The target was the protein component of ribonuclease P from Terriglobia, or possibly one domain of it. Ribonuclease P is the enzyme that trims the 5′ end of precursor tRNA. The site spanned a β-sheet face and neighboring helices and loops, mixing arginines with aromatic and aliphatic side chains.

Target sequence: MTNGPSATRNSSNTGGAGLERFPRSKRLTRSAEFRIVYDRGTRVVSPYFVAFCWQSGSGEARVGFTAPRALGKAVVRNRMRRRVRETIRRRLWRVAPGWWIVFNLRKACLDAPQHELDAAVDRVVAQCAS

Starting binder, a 119-residue nanobody: QVQLAETGGGLVQPGGARTLSCAASESIFRKYTMGWYRQAPGKPRELVAEIRKNGNTNYGDSLKGRFTISRDNAANTVNLQMNNLAPEDTALYYCNADRITMDGLTEYWGQGTQVTVSS

This is the structural model for those sequences.
Amino acid sequence: MTNGPSATRNSSNTGGAGLERFPRSKRLTRSAEFRIVYDRGTRVVSPYFVAFCWQSGSGEARVGFTAPRALGKAVVRNRMRRRVRETIRRRLWRVAPGWWIVFNLRKACLDAPQHELDAAVDRVVAQCAS
Amino acid sequence: QVQLAETGGGLVQPGGARTLSCAASESIFRKYTMGWYRQAPGKPRELVAEIRKNGNTNYGDSLKGRFTISRDNAANTVNLQMNNLAPEDTALYYCNADRITMDGLTEYWGQGTQVTVSS
């Protein structure tokens, strides 16, 4: 994992950008957008999160995260967010256009073995492959 | 105190069928995603099926096709029709209701009803 991505990132910040990047255009940021996805989305349930997947009908795939304050202190919530964000970032290229995905984080994701987190996110991506 | 009431568990022969029912208050029924989870001895609890207030359904990966979840709006119940039951389906089945918003999670669990498939 510390392989080429880190070195590639320094020497060619744009190298691999189209495959594993998570640019601002792929982020859900507005409360109204989150609300639509929560209201209308298909759920993918795991011990680590509940993901809501909604086909918006147009545009690029977009991803957002929620980590309610009840999950813990901000530093803990940010670590949870980072773990899932990194996992989905590597898989975004498999998400078909138009899909909006919101990950509602569960406390268990903090200590999840990476391979279990990988598998859970793979199920989300499979829901959104077409 | 008890927000969800399960019925319909019991002993069933392999290949048989059974319907589980979960009654909820009108306020829960109208606003929450409701569903069924199960837990076999020594195994983690897993999603069996859920149904959203708009009628959309979601099924556990290994259970699709044999189980059907539905809503009865007149009775404020969520029903799980289980067909072609096998010993592997033996578990404690829990009704669940949850509501996830930007502010967090609220959820209720039933007491559970045992389904035993004996050969």

Residues are numbered sequentially along each chain, without an antibody numbering scheme. Every structure and binding effect here was computed, and none was measured. In each round, a script made substitutions in the best design so far, called the parent.

## Round 1: Positions 50, 52 and 103

The first round combined p.Glu50Gln, p.Arg52Phe and p.Asp103Val. In CDR2, Glu50 had formed a salt bridge with target Arg43, and Arg52 had hydrogen-bonded to the backbone of target Tyr38 and Gly41. CDR3's Asp103 had only grazed target Pro68.

The predicted consequence was greatly weakened binding. No reliable pose emerged. Losing the CDR2 polar contacts may have mattered, but no single substitution could be blamed.

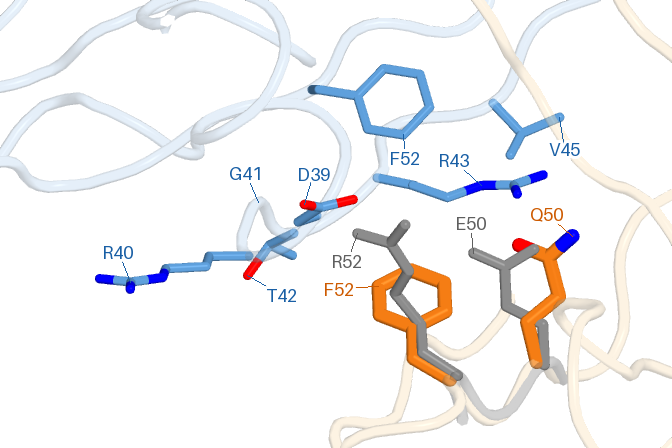
Binder p.Arg52Phe and p.Glu50Gln on the parent's pose near target Gly41, Arg43 and Phe52, with old side chains gray, new ones orange and target residues blue. These views use one predicted model apiece and draw its polar contacts as dashes; the discussion ignores those that don't recur across predictions.

## Round 2: Position 100

Next came p.Ile100Thr in CDR3, where isoleucine had rested against target Tyr38, Val50, Phe52 and Asn104.

The predicted affinity exceeded the parent's, and this variant took its place. Threonine kept those contacts except Val50, while the binder's framework Tyr37 gained target Val45 and Arg106. A smaller, more polar side chain may have let the nanobody settle differently, although binder Thr33 lost a hydrogen bond and Asp61 a salt bridge.

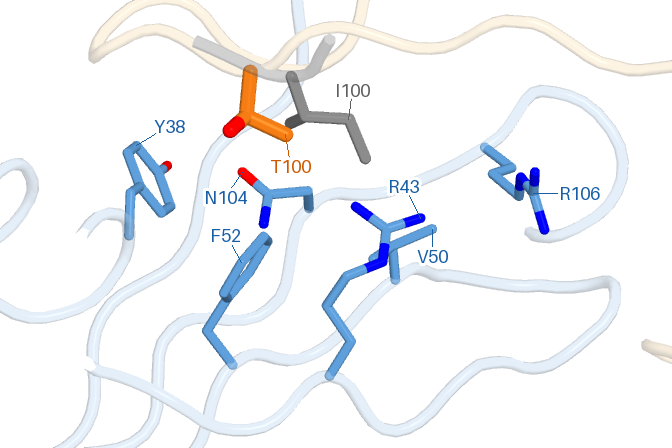
Binder p.Ile100Thr beside target Tyr38, Val50, Phe52 and Asn104.

## Round 3: Positions 58, 98 and 105

This round brought p.Asn58Leu, p.Asp98Gly and p.Leu105Phe. Asn58 had brushed target Arg43, Asp98 had salt-bridged to it, and Leu105 had packed against target Val50 and Arg106.

Applied to the parent, the trio strongly disfavored binding in the model. With no dependable pose, a lost charge pair and crowding by phenylalanine both remained possible causes.

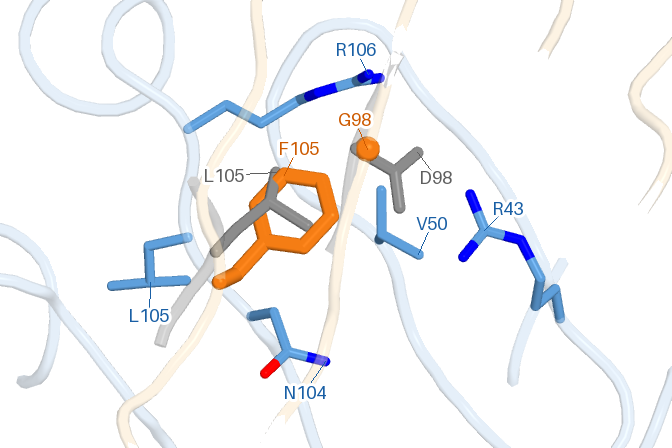
Binder p.Leu105Phe and p.Asp98Gly on the parent's pose near target Arg43, Val50 and Arg106.

## Round 4: Positions 50, 98 and 104

Here p.Glu50His and p.Asp98Ile replaced acidic partners of target Arg43, while p.Gly104Ala altered a glycine that skimmed target Thr66, Pro68 and Asn104.

The computed bond with the target was much weaker than the parent's. The variant could not be placed with confidence. Arg43 may have been left without enough polar partners, though the alanine could also have contributed.

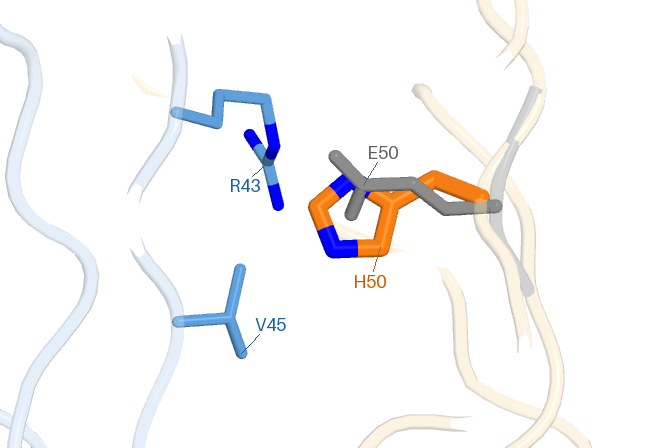
Binder p.Glu50His on the parent's pose near target Arg43 and Val45.

## Round 5: Position 103

The substitution p.Asp103Asn removed a charge from a CDR3 residue that lay lightly against target Pro68.

Under this change, the modelled interface became stronger, making it the new parent. Asparagine still only grazed Pro68. Elsewhere, binder Asp61 regained its salt bridge with target Arg123, while binder Arg52 sat close to the like-charged target Arg43. The local contacts did not explain the gain.

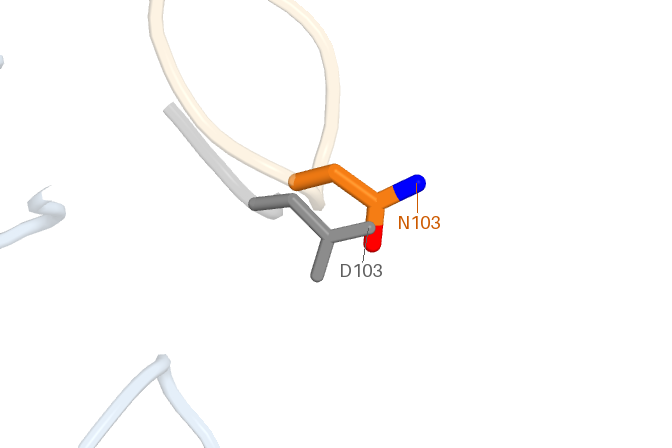
Binder p.Asp103Asn, with no target residue close enough to draw.

## Round 6: Position 101

With p.Thr101Ile, a larger nonpolar side chain replaced a CDR3 threonine at the edge of target Tyr38.

The predictions pointed to a large loss in affinity. Isoleucine hardly reached Tyr38 either, but the pose shifted and binder Tyr37 let go of target Arg106. The substitution may have disturbed how the loop sat.

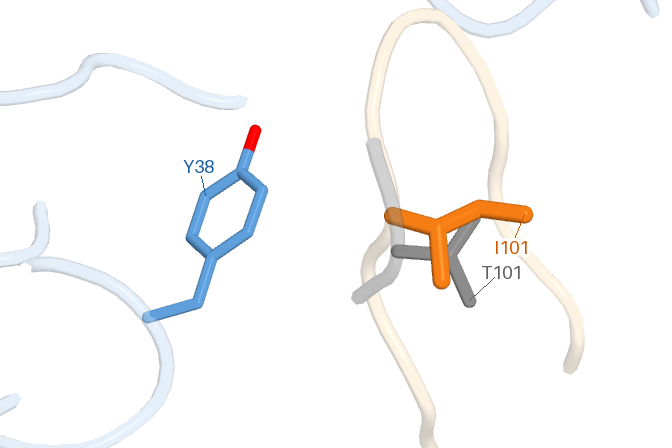
Binder p.Thr101Ile beside target Tyr38.

## Round 7: Position 104

The substitution p.Gly104Val added a branched side chain where CDR3 passed close to target Thr66 and Pro68.

Binding was predicted to weaken sharply, and no convincing pose was found. Glycine takes little room and permits unusual backbone angles, and the loop may have needed either property.

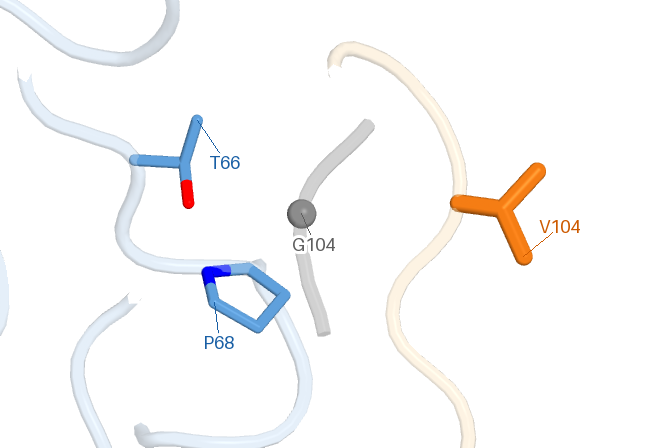
Binder p.Gly104Val on the parent's pose near target Thr66 and Pro68.

## Round 8: Position 107

Then p.Glu107Gln neutralized a CDR3 glutamate that had formed a salt bridge with target Arg106.

The computed affinity trailed far behind the parent's. Glutamine made no lasting target contact, and binder Tyr37 also lost Arg106, although binder Asp98 picked it up. Since the two side chains are similar in size, the charge was probably what counted.

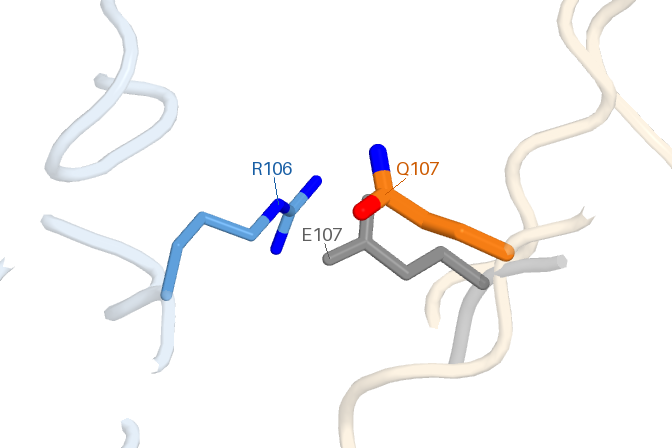
Binder p.Glu107Gln beside target Arg106.

## Round 9: Position 102

In p.Met102Pro, a rigid ring replaced a flexible CDR3 methionine that had leaned on Ser31 in a target helix.

Applied to this parent, proline heavily disfavored predicted binding. It still touched Ser31, while binder Thr33 stopped packing against target Arg43. Those small changes did not account for so large a drop.

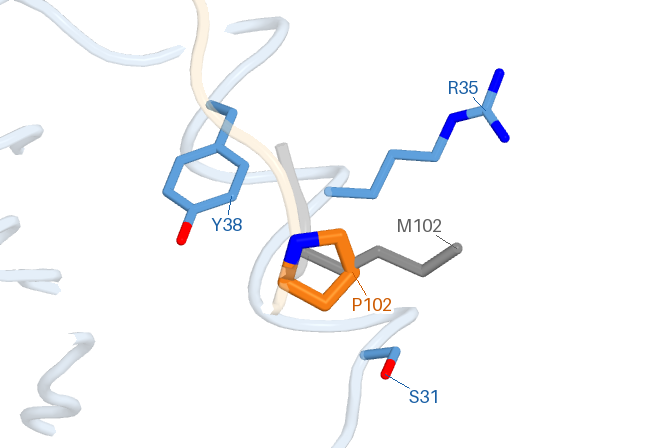
Binder p.Met102Pro near target Ser31, Arg35 and Tyr38.

## Round 10: Position 105

The substitution p.Leu105Asn put an amide in place of the leucine lying against target Val50 and Arg106.

The modelled bond was far weaker than the parent's. Asparagine hydrogen-bonded to target Asn104 but left Val50, while binder Tyr37 lost target Arg106 and binder Leu47 lost target Val45. New polar contacts apparently could not replace the nonpolar packing.

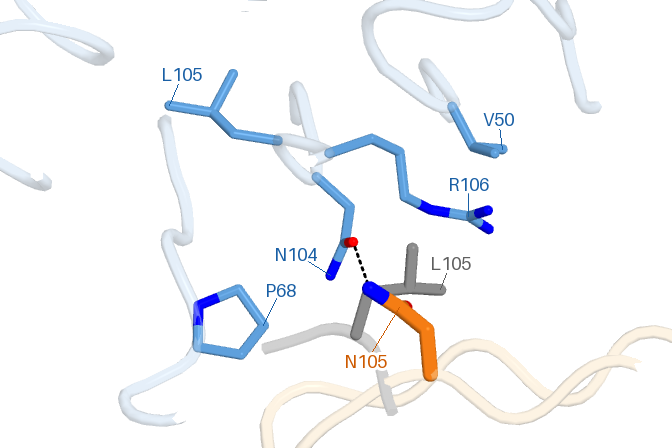
Binder p.Leu105Asn near target Val50, Asn104 and Arg106.

## Round 11: Positions 100, 104 and 105

Three CDR3 residues grew through p.Thr100Met, p.Gly104Tyr and p.Leu105Tyr. Thr100 had contacted target Tyr38, Phe52 and Asn104. Gly104 had skimmed target Thr66 and Pro68, and Leu105 had met target Val50 and Arg106.

The interface was predicted to become much weaker. The pose moved: binder Tyr105 took over threonine's partners, Met100 lay against target Tyr38 and Thr66, and Tyr104 found no stable contact. The combined bulk probably did not fit the earlier arrangement.

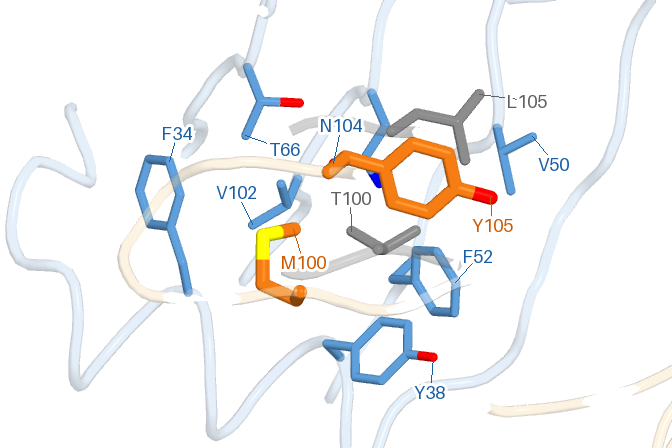
Binder p.Leu105Tyr and p.Thr100Met near target Tyr38, Phe52, Thr66 and Asn104.

## Round 12: Position 104

With p.Gly104Asp, an acid replaced the glycine beside target Thr66 and Pro68.

The model's verdict was a steep loss in affinity, with no trustworthy pose. Both valine and aspartate had now fared badly here, suggesting a limit on space or backbone shape, whatever the polarity.

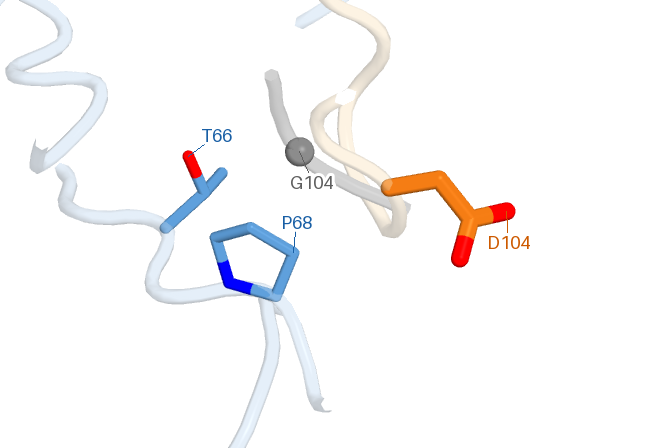
Binder p.Gly104Asp on the parent's pose near target Thr66 and Pro68.

## Round 13: Position 105

The substitution p.Leu105Met exchanged the branched side chain on target Val50 and Arg106 for an unbranched one.

The computed consequence was much weaker binding. Methionine kept Arg106 but lost Val50, and binder Tyr37 again came away from Arg106. Being hydrophobic was apparently not enough, and leucine's shape seemed to matter.

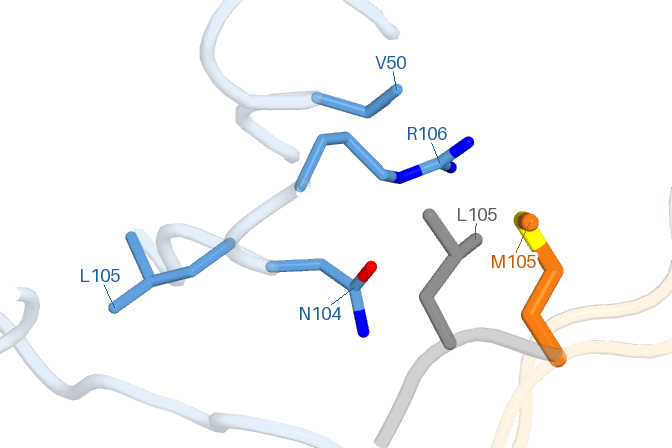
Binder p.Leu105Met near target Val50, Asn104 and Arg106.

## Round 14: Position 33

In CDR1, p.Thr33Ile removed the hydroxyl from a residue packed against target Arg43.

The predicted affinity fell below the parent's. Isoleucine kept the packing, but binder Arg52 lost its hydrogen bond to the backbone of target Gly41. The larger side chain may have nudged this polar cluster out of place.

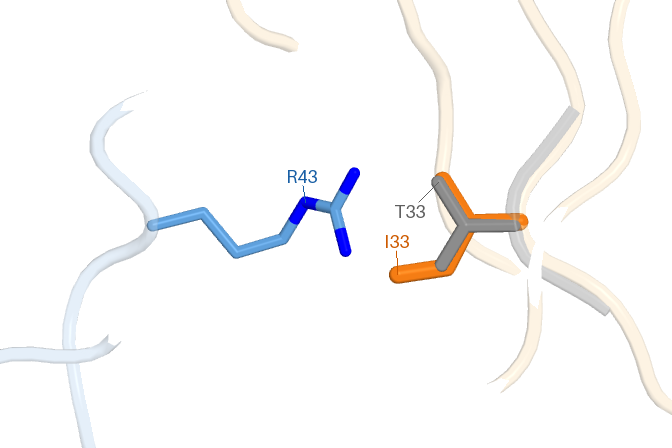
Binder p.Thr33Ile beside target Arg43.

## Round 15: Positions 56, 98 and 102

This round joined p.Asn56Lys, p.Asp98Tyr and p.Met102Pro. CDR2's Asn56 had made no consistent target contact, Asp98 had salt-bridged to target Arg43, and Met102 had touched target Ser31.

Together they favored binding in the model and were carried forward. Tyr98 hydrogen-bonded to Arg43 and packed against target Val50, Pro102 met target Ser31, Phe34 and Arg35, and Lys56 stayed clear. Binder Thr33 and Asn96 gained hydrogen bonds to target Arg43 and Arg106, respectively. Proline alone had fared badly in round 9, so its effect seemed to depend on its companions, perhaps through tyrosine reseating the loop. None could be credited individually.

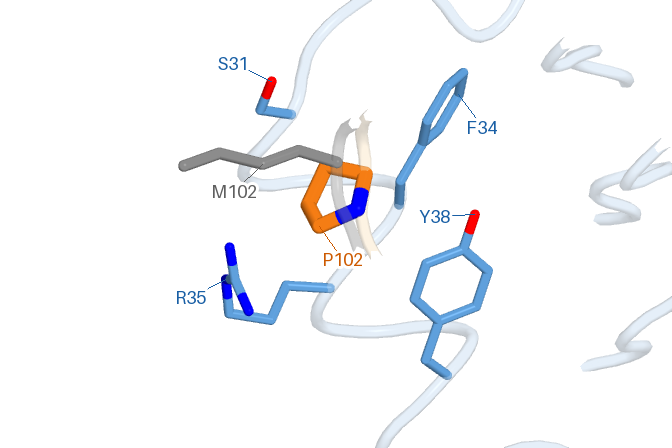
Binder p.Met102Pro near target Ser31, Phe34, Arg35 and Tyr38.

## The resulting design

The best design came from round 15 and carried p.Asn56Lys, p.Asp98Tyr, p.Ile100Thr, p.Met102Pro and p.Asp103Asn. It was predicted to bind far better than the starting nanobody, with a confidently modelled interface.

Final sequence: QVQLAETGGGLVQPGGARTLSCAASESIFRKYTMGWYRQAPGKPRELVAEIRKNGKTNYGDSLKGRFTISRDNAANTVNLQMNNLAPEDTALYYCNAYRTTPNGLTEYWGQGTQVTVSS

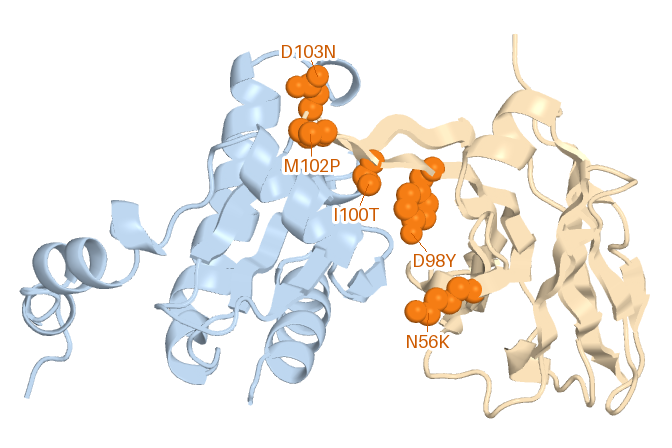
The final complex, with the target pale blue, the binder pale orange and side chains that differ from the start as orange spheres.

## What this target wants

The predictions favored polar partners for two target arginines. Arg43 took hydrogen bonds from binder Thr33 and Tyr98, so an acid at 98 was not essential. Arg106 was held by binder Tyr37, Asn96 and Glu107, where the negative charge appeared important.

Elsewhere, they favored a close fit: a small threonine at binder position 100 against target Tyr38, Phe52 and Asn104, leucine at 105 on target Val50, and framework Leu47 on target Val45. Neutral asparagine was preferred to aspartate at binder position 103.

Changes to avoid, by these predictions, were adding a side chain at binder position 104, replacing Leu105, neutralizing Glu107 and putting isoleucine at 33 or 101. Binder Glu50 and Arg52 were changed only in combinations that scored poorly, so their individual roles remained open. Proline at 102 was favored only alongside Tyr98 and Lys56.